Biochemist: The target is a bacterial cysteine-rich CPCC domain-containing protein: MIRRILQWLGIRKEFGWYQPEDPTPREQCPCCDYISLAERNRYLICPICFWEDEGQDLHAPDEYSGPNHMSLREGRENFLAFGACSRDMLEHVLLPEDRGDYRYIKRSLDSQCEDEKNR

The starting binder is an antibody Fv: VH: EVQLVQSGAEVKKPGSSVKVSCKASGGSFRDSHISWVRQAPGQGLEWMGVIVVVDGVTNYAQKFQGRVTITADESTSTAYMELSSLRSEDTAVYYCARTHLNLPFWALDYWGQGTLVTVSS VL: NFMLTQPHSVSESPGKTVTISCTRSSGRAGSLVAQWYQQRPGSAPTTVIYENNKRHSGVPDRFSGSIDSSSNSASLTISGLKTEDEADYYCQSRDIHHVVLVFGGGTKLTVL

Backbone model:
Amino acid sequence: MIRRILQWLGIRKEFGWYQPEDPTPREQCPCCDYISLAERNRYLICPICFWEDEGQDLHAPDEYSGPNHMSLREGRENFLAFGACSRDMLEHVLLPEDRGDYRYIKRSLDSQCEDEKNR
Amino acid sequence: EVQLVQSGAEVKKPGSSVKVSCKASGGSFRDSHISWVRQAPGQGLEWMGVIVVVDGVTNYAQKFQGRVTITADESTSTAYMELSSLRSEDTAVYYCARTHLNLPFWALDYWGQGTLVTVSS
Amino acid sequence: NFMLTQPHSVSESPGKTVTISCTRSSGRAGSLVAQWYQQRPGSAPTTVIYENNKRHSGVPDRFSGSIDSSSNSASLTISGLKTEDEADYYCQSRDIHHVVLVFGGGTKLTVL
């Protein structure tokens, strides 16, 4: 424990990314809005929708995501339509009845563009 | 065809560091994740860490956290693994291996030839 | 994290069929995605099967992979065994909750 703290404080810049020791979900998946990721931007896969989090978020929903082979907008539409980021990932996602341990905080692309929507 | 060519064997003293290179050819280096996997004599494969080349994100196995640094140079299509504070138990063959970013389960589809690192006094 | 358990060794005669198992210690049944690698003595590993049942380029169709969702396990099956198949075989999976690749302990296949 003390050695880890000293490493974090004294040599953080010389090492790569800190890998979390606690996998507890605390970050919101940009595709499905569940709090399902331990960290953002680490290529973790959301267990709810199977989106691979390369860092894209709602501010740029139409940028292509290489790992996911689609834009975030497409992934979000797919999740709402059939429950995964793509049909190929349906067999890998948690079933709806198994999602109960994850918080859900709905966000909307429309709320990100409120001025455009108002005229 | 993708090929991964690694630097040559090294003999190191305890407490020193080693840096192994892995030059990729025949594919898109930028669209690659490069993992490092080691194998002690007579033992199995042990994953050490990965770099996502396109954005430089790294993840290390907890056993190596604080001792390993993985980097990539897109201009030379070369990945590097540096292991510090070497001990005799770090004697192993070190492999680089590639995942194309379109493989979401990170299958290692091409492997380097391996680099023997021997740590002895 | 989870572990992948393989038998230490298997053996079978040329022309026969062998199956190598790979069991994941934890995880939702049916969610296992396994890769398989072959390592001949003195050589680097090569990729045989990825994503449960897809053969890597150049791998003969006598190599096949499968998943048993009820037992949280994967299998590599090699039919028509040849002496050149004598090697160590490793399964591997990705821990999707962490950016971690997990290897099984390896299985030595003897063809005799």

Where do they meet?

Structural biologist: All structures and binding outcomes here come from computation, and none is measured. Numbering runs sequentially along each chain; I label antibody residues heavy or light, and the rest are the target's. Heavy CDR-H2 lies against R42 and Y43. CDR-H3 reaches F50, E52, G66, P67, H69 and H92. CDR-L3 covers L44, I45, P47 and F50, while CDR-L1 sits by H92 and L94.

Biochemist: What happens with light A29->V, H97->T and H98->T?

Structural biologist: The modelled interface improves greatly, and this becomes the working design. Light A29 has no steady contact, whereas valine reaches P47 and L94. Light T97 gives up histidine's packing on P47, and light T98 adds P20 and E21 to the contact with P23. The pose also shifts, so no single mutation can take the credit.

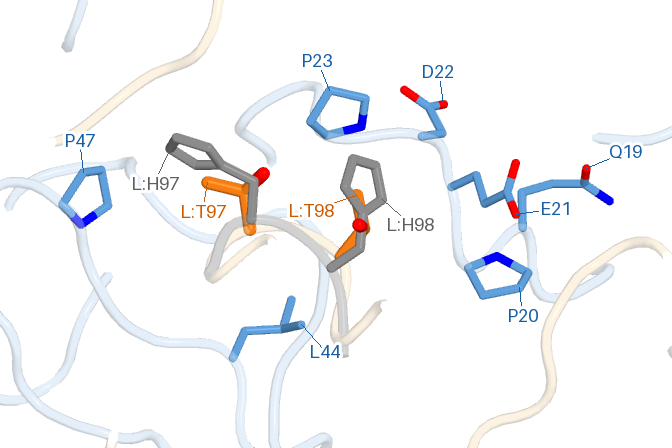
Light H97->T and H98->T near target P20, P23 and P47, with old side chains gray, new ones orange and target residues blue. Each close-up shows one of several predicted models, with close polar atoms joined by dashes; only those that persist from model to model count as bonds in the text.

Biochemist: From there, how do heavy V52->W, D55->F and L101->I fare?

Structural biologist: They score far below the working design and are dropped. Heavy V52 and D55 normally rest on Y43, the aspartate also hydrogen-bonding to it, and heavy L101 meets G66. The variant cannot be placed reliably, so crowding of Y43 by the new rings is only a guess.

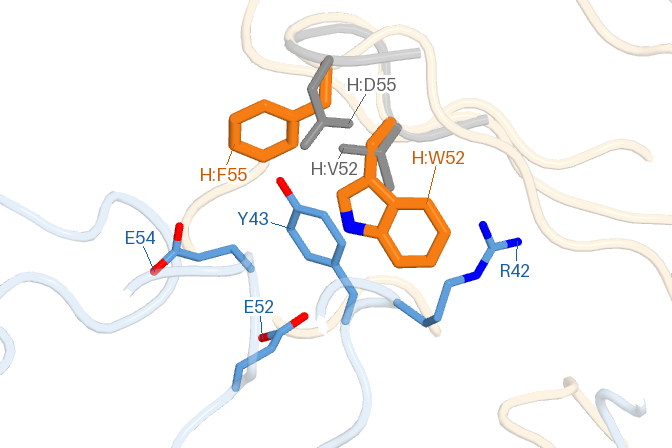
Heavy V52->W and D55->F, laid onto the earlier pose, near target R42, Y43 and E54.

Biochemist: What about heavy H33->K, N102->G and L103->S?

Structural biologist: This step is predicted to strengthen binding, and all three are kept. Heavy K33 forms a salt bridge with E52, where histidine has no steady partner. Heavy G102 turns a glancing contact with H69 into a backbone hydrogen bond, and heavy S103 newly grazes E52. Charge pairing and a more pliable loop may both contribute.

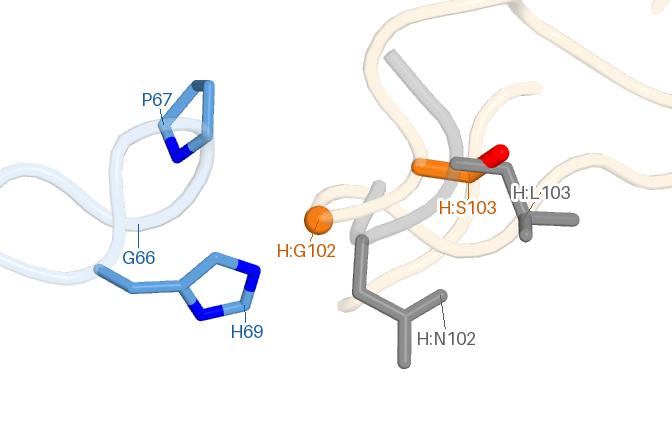
Heavy N102->G and L103->S with target G66, P67 and H69.

Biochemist: And heavy F105->K with light I96->Q?

Structural biologist: The modelled interface deteriorates, so neither stays. Heavy F105 lies against F50, M89 and H92, but lysine retains only M89. Light Q96 keeps F50 while losing isoleucine's packing on I45 and P47 and its backbone hydrogen bond to I45. Polar side chains probably cover this largely hydrophobic patch poorly.

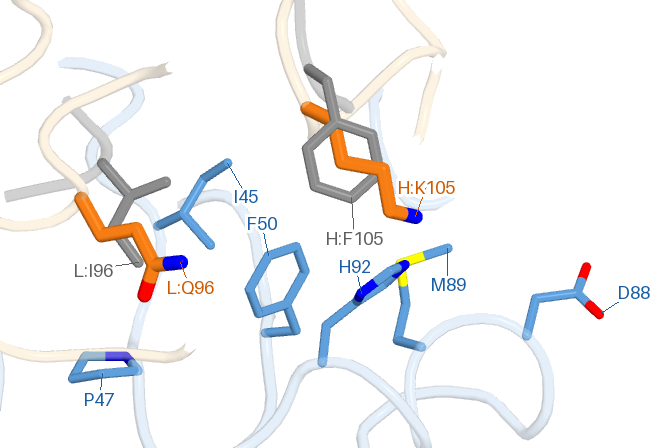
Heavy F105->K and light I96->Q with target I45, P47, F50, M89 and H92.

Biochemist: What comes of heavy L101->F and light V29->A?

Structural biologist: The pair scores below the working design and is set aside. Heavy L101 rests on G66 and P67, whereas phenylalanine only brushes H69. Restoring alanine at light 29 removes its contact with P47. Either loss of nonpolar packing could be responsible.

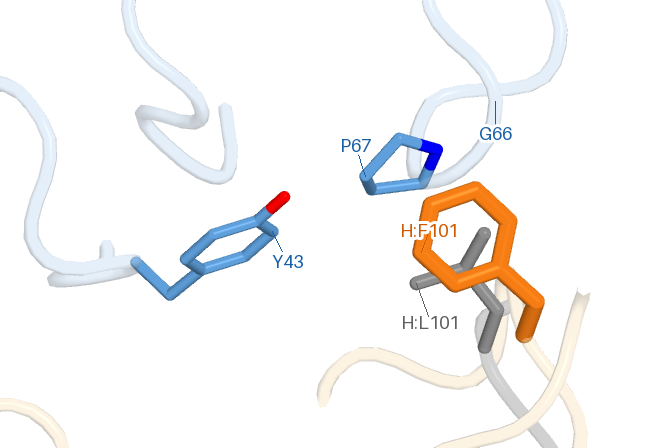
Heavy L101->F with target Y43, G66 and P67.

Biochemist: How about heavy T58->F and F105->Q with light R94->H?

Structural biologist: They are predicted to weaken binding and are not kept. Heavy F58 trades a backbone hydrogen bond to R42 for one to W17, plus packing on F15 and G16. Heavy N59 also loses its bond to R42. Heavy Q105 only skims the patch that phenylalanine covers, and light H94 keeps I45 but lacks arginine's bonds to Y43 and E52. The losses apparently outweigh the gains.

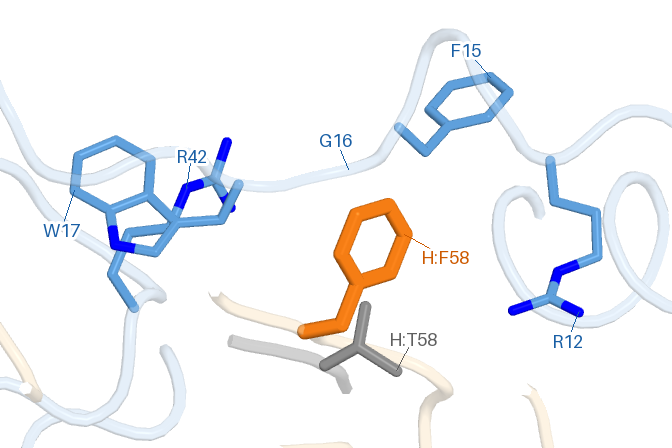
Heavy T58->F with target F15, G16, W17 and R42.

Biochemist: What do heavy D55->I and G102->A do alongside light T98->I?

Structural biologist: The modelled interface deteriorates sharply, and the working design stands. Beforehand, heavy D55 hydrogen-bonds to Y43, the heavy G102 backbone bonds to H69, and light T98 touches Q19. Disturbing those bonds might be costly, but no trustworthy pose emerges to show it.

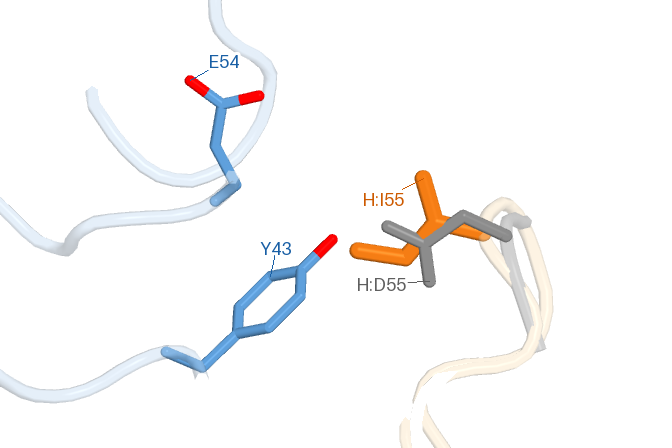
Heavy D55->I, laid onto the earlier pose, near target Y43 and E54.

Biochemist: And light S31->R with R94->L?

Structural biologist: That scores above the working design and replaces it. Light 31 exchanges a hydrogen bond to H92 for one to the E91 backbone. Light L94 only grazes I45, giving up arginine's bond to Y43 and salt bridge with E52. Meanwhile heavy V57, Y60 and W106 gain packing on target R42, W17 and E52, respectively. Perhaps heavy K33 makes a second positive charge near E52 unnecessary, though the mutated residues' own contacts don't explain the gain.

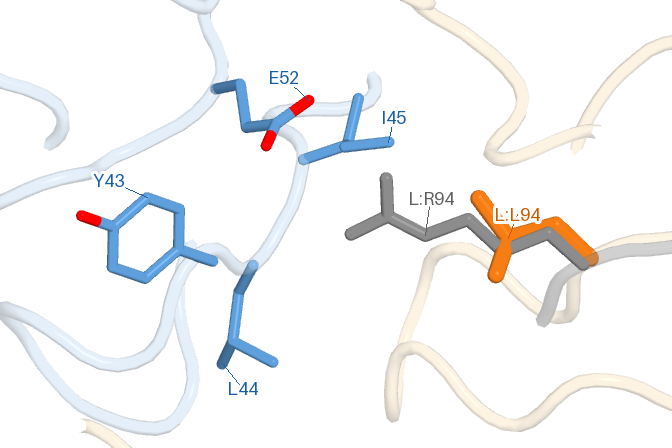
Light R94->L with target Y43, I45 and E52.

Biochemist: What follows from light T97->V, T98->L and V99->I?

Structural biologist: Predicted binding is about the same, so they are not adopted. Light V97 and L98 both settle against P23, and light I99 extends from L44 to Y43 and I45. Extra hydrophobic contact along this loop brings no evident benefit.

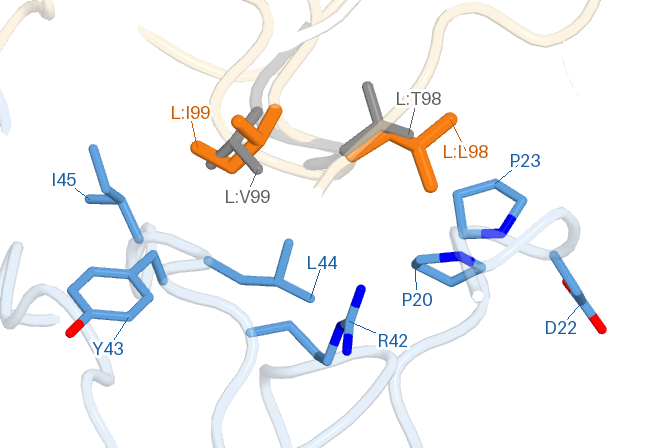
Light T98->L and V99->I with target P20, P23, Y43, L44 and I45.

Biochemist: How do light R31->N and V99->A compare?

Structural biologist: They score about level with the working design, which stays. Asparagine keeps the bond to the E91 backbone and adds one to H92, while alanine loses most of valine's contact with L44. Both positions may be tolerant, or the effects may cancel.

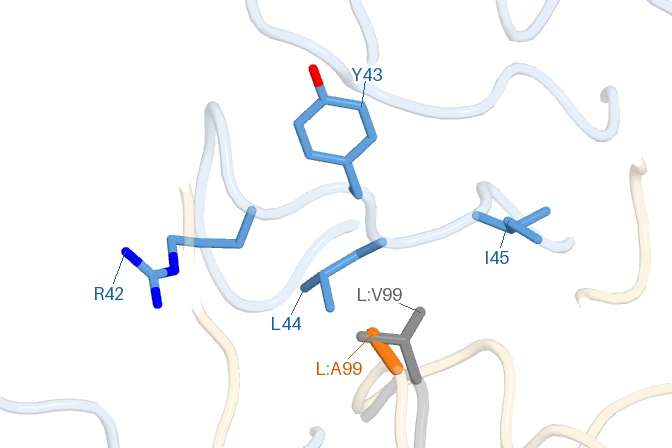
Light V99->A with target R42, Y43 and L44.

Biochemist: What about heavy V52->T and V54->I with light D95->E?

Structural biologist: The modelled interface is about as good as before, and nothing carries forward. Threonine, similar in shape to valine, still rests on Y43. Heavy 54 only brushes that ring with either side chain, and neither acid at light 95 has a steady target partner.

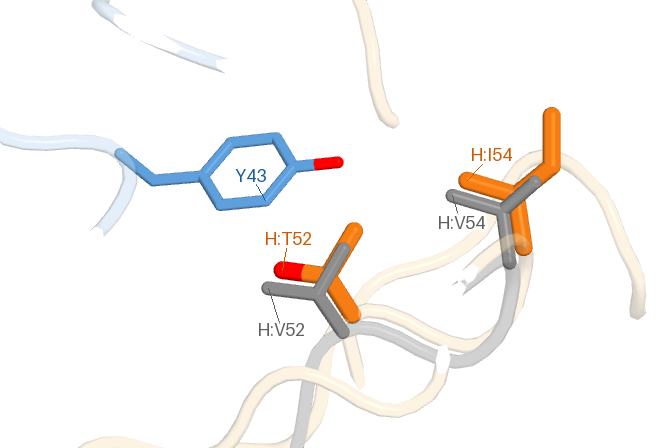
Heavy V52->T and V54->I with target Y43.

Biochemist: And heavy L101->V with light R31->N and V99->Y?

Structural biologist: This step is predicted to weaken binding greatly and is discarded. The shorter heavy V101 loses G66 and scarcely reaches P67. Light Y99 adds A38 to its L44 contact, the pose shifts, and heavy Y60 and W106 lose packing on target W17 and E52. Light N31 keeps the E91 bond and also appears in a neutral step, so suspicion falls on the other two.

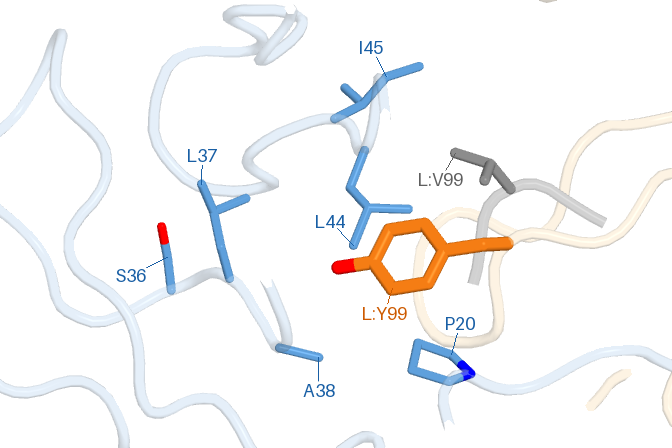
Light V99->Y, with the old binder laid onto the new pose, near target A38 and L44.

Biochemist: What is the effect of heavy W106->Y and light I96->F?

Structural biologist: The variant scores below the working design, so both are dropped. Heavy W106 lies against Y43 and E52 and hydrogen-bonds to the latter; the smaller tyrosine hardly reaches either. Light F96 holds I45 and F50 but loses P47. Keeping a broadly similar chemistry seems insufficient when shape changes.

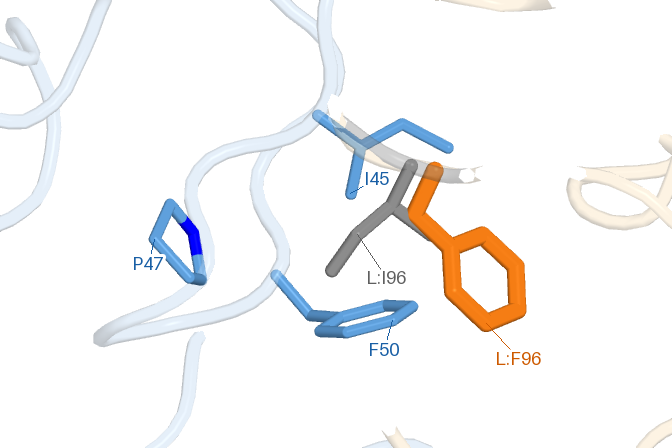
Light I96->F with target I45, P47 and F50.

Biochemist: Suppose light I96->F comes with light V99->I and heavy L101->R?

Structural biologist: The modelled interface deteriorates greatly, and none is retained. Here light F96 keeps all of isoleucine's packing partners and adds a backbone bond to I45, while light I99 adds Y43. Heavy R101, however, has only slight contact with G66 and P67. A charged side chain replacing leucine is a plausible cause, though it is not isolated.

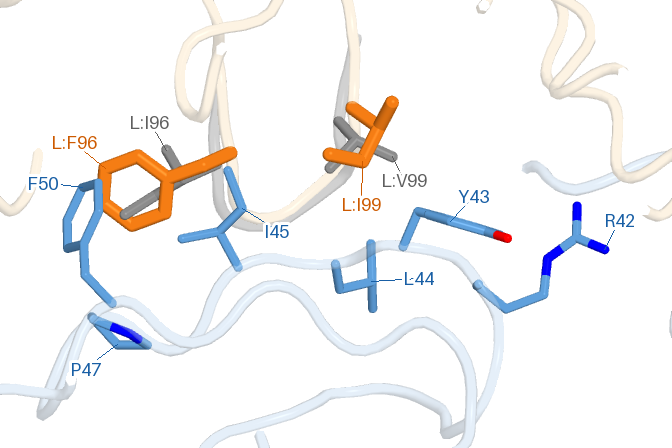
Light I96->F and V99->I with target Y43, L44, I45, P47 and F50.

Biochemist: How do heavy V52->Y and light I96->T turn out?

Structural biologist: They are predicted to weaken binding and are left out. Heavy Y52 still meets Y43, but heavy K33 loses its salt bridge, and heavy W106 loses its packing on Y43 and bond to E52. The larger ring may displace these neighbours. Light T96 also lets go of P47.

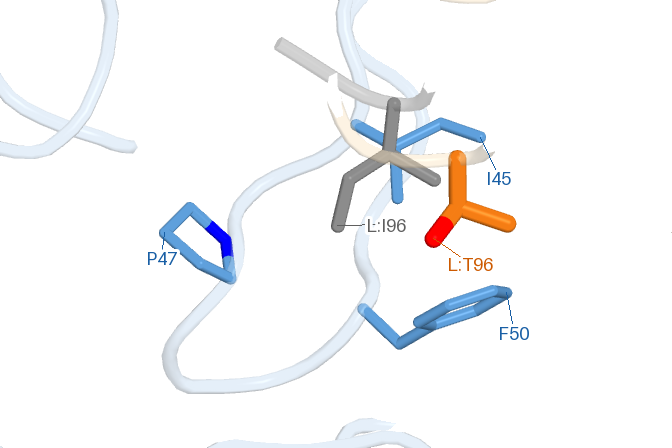
Light I96->T with target I45, P47 and F50.

Biochemist: And heavy D55->E and L101->F with light T97->F?

Structural biologist: That scores far below the working design and is not kept. Heavy E55 still touches Y43 but lacks aspartate's hydrogen bond to it and salt bridge with R4. Heavy F101 keeps G66 and P67 this time and adds Y43, while light F97 reaches P47. Light R31 loses its bond to E91. Added packing apparently cannot make up for those polar bonds.

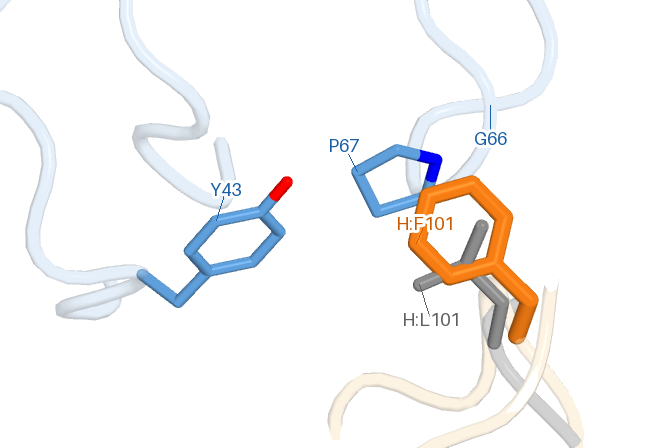
Heavy L101->F with target Y43, G66 and P67.

Biochemist: Which design comes out best overall?

Structural biologist: The one carrying heavy H33->K, N102->G and L103->S with light A29->V, S31->R, R94->L, H97->T and H98->T. It scores far above the start, with a confidently predicted interface: VH: EVQLVQSGAEVKKPGSSVKVSCKASGGSFRDSKISWVRQAPGQGLEWMGVIVVVDGVTNYAQKFQGRVTITADESTSTAYMELSSLRSEDTAVYYCARTHLGSPFWALDYWGQGTLVTVSS VL: NFMLTQPHSVSESPGKTVTISCTRSSGRVGRLVAQWYQQRPGSAPTTVIYENNKRHSGVPDRFSGSIDSSSNSASLTISGLKTEDEADYYCQSLDITTVVLVFGGGTKLTVL

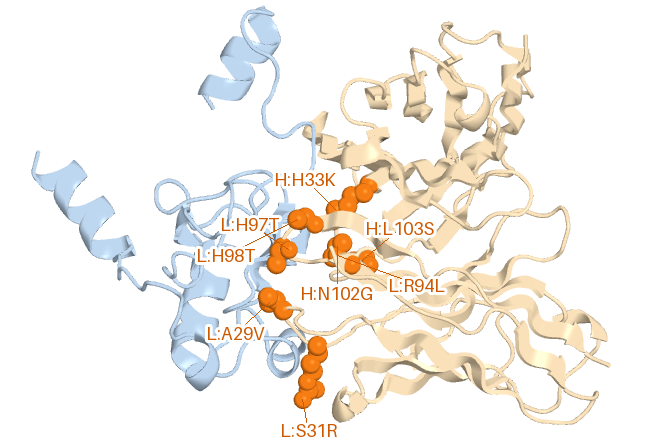
The whole final complex, with the target pale blue, the binder pale orange and side chains that differ from the start as orange spheres.

Biochemist: So what does this target want from a binder?

Structural biologist: The mutations come in groups, so individual preferences are inferences. Around target Y43 and E52, the predictions favor lysine at heavy 33 for the salt bridge, tryptophan at heavy 106 for packing and hydrogen bonding, and a compact residue at heavy 52. Aspartate at heavy 55 makes polar bonds that even glutamate misses. Along target G66 to H69, they favor leucine at heavy 101 and glycine at heavy 102. The hydrophobic surface of I45, P47, F50 and M89 suits phenylalanine at heavy 105, isoleucine at light 96 and valine at light 29.

Light 31 can reach target E91 with arginine or asparagine, and light 97 to 99 appear to tolerate modest aliphatic swaps. The predictions argue against aromatic bulk at heavy 52 or light 99, polar replacements at heavy 105 or light 96, and replacing heavy D55 or L101, since every step that alters either scores lower.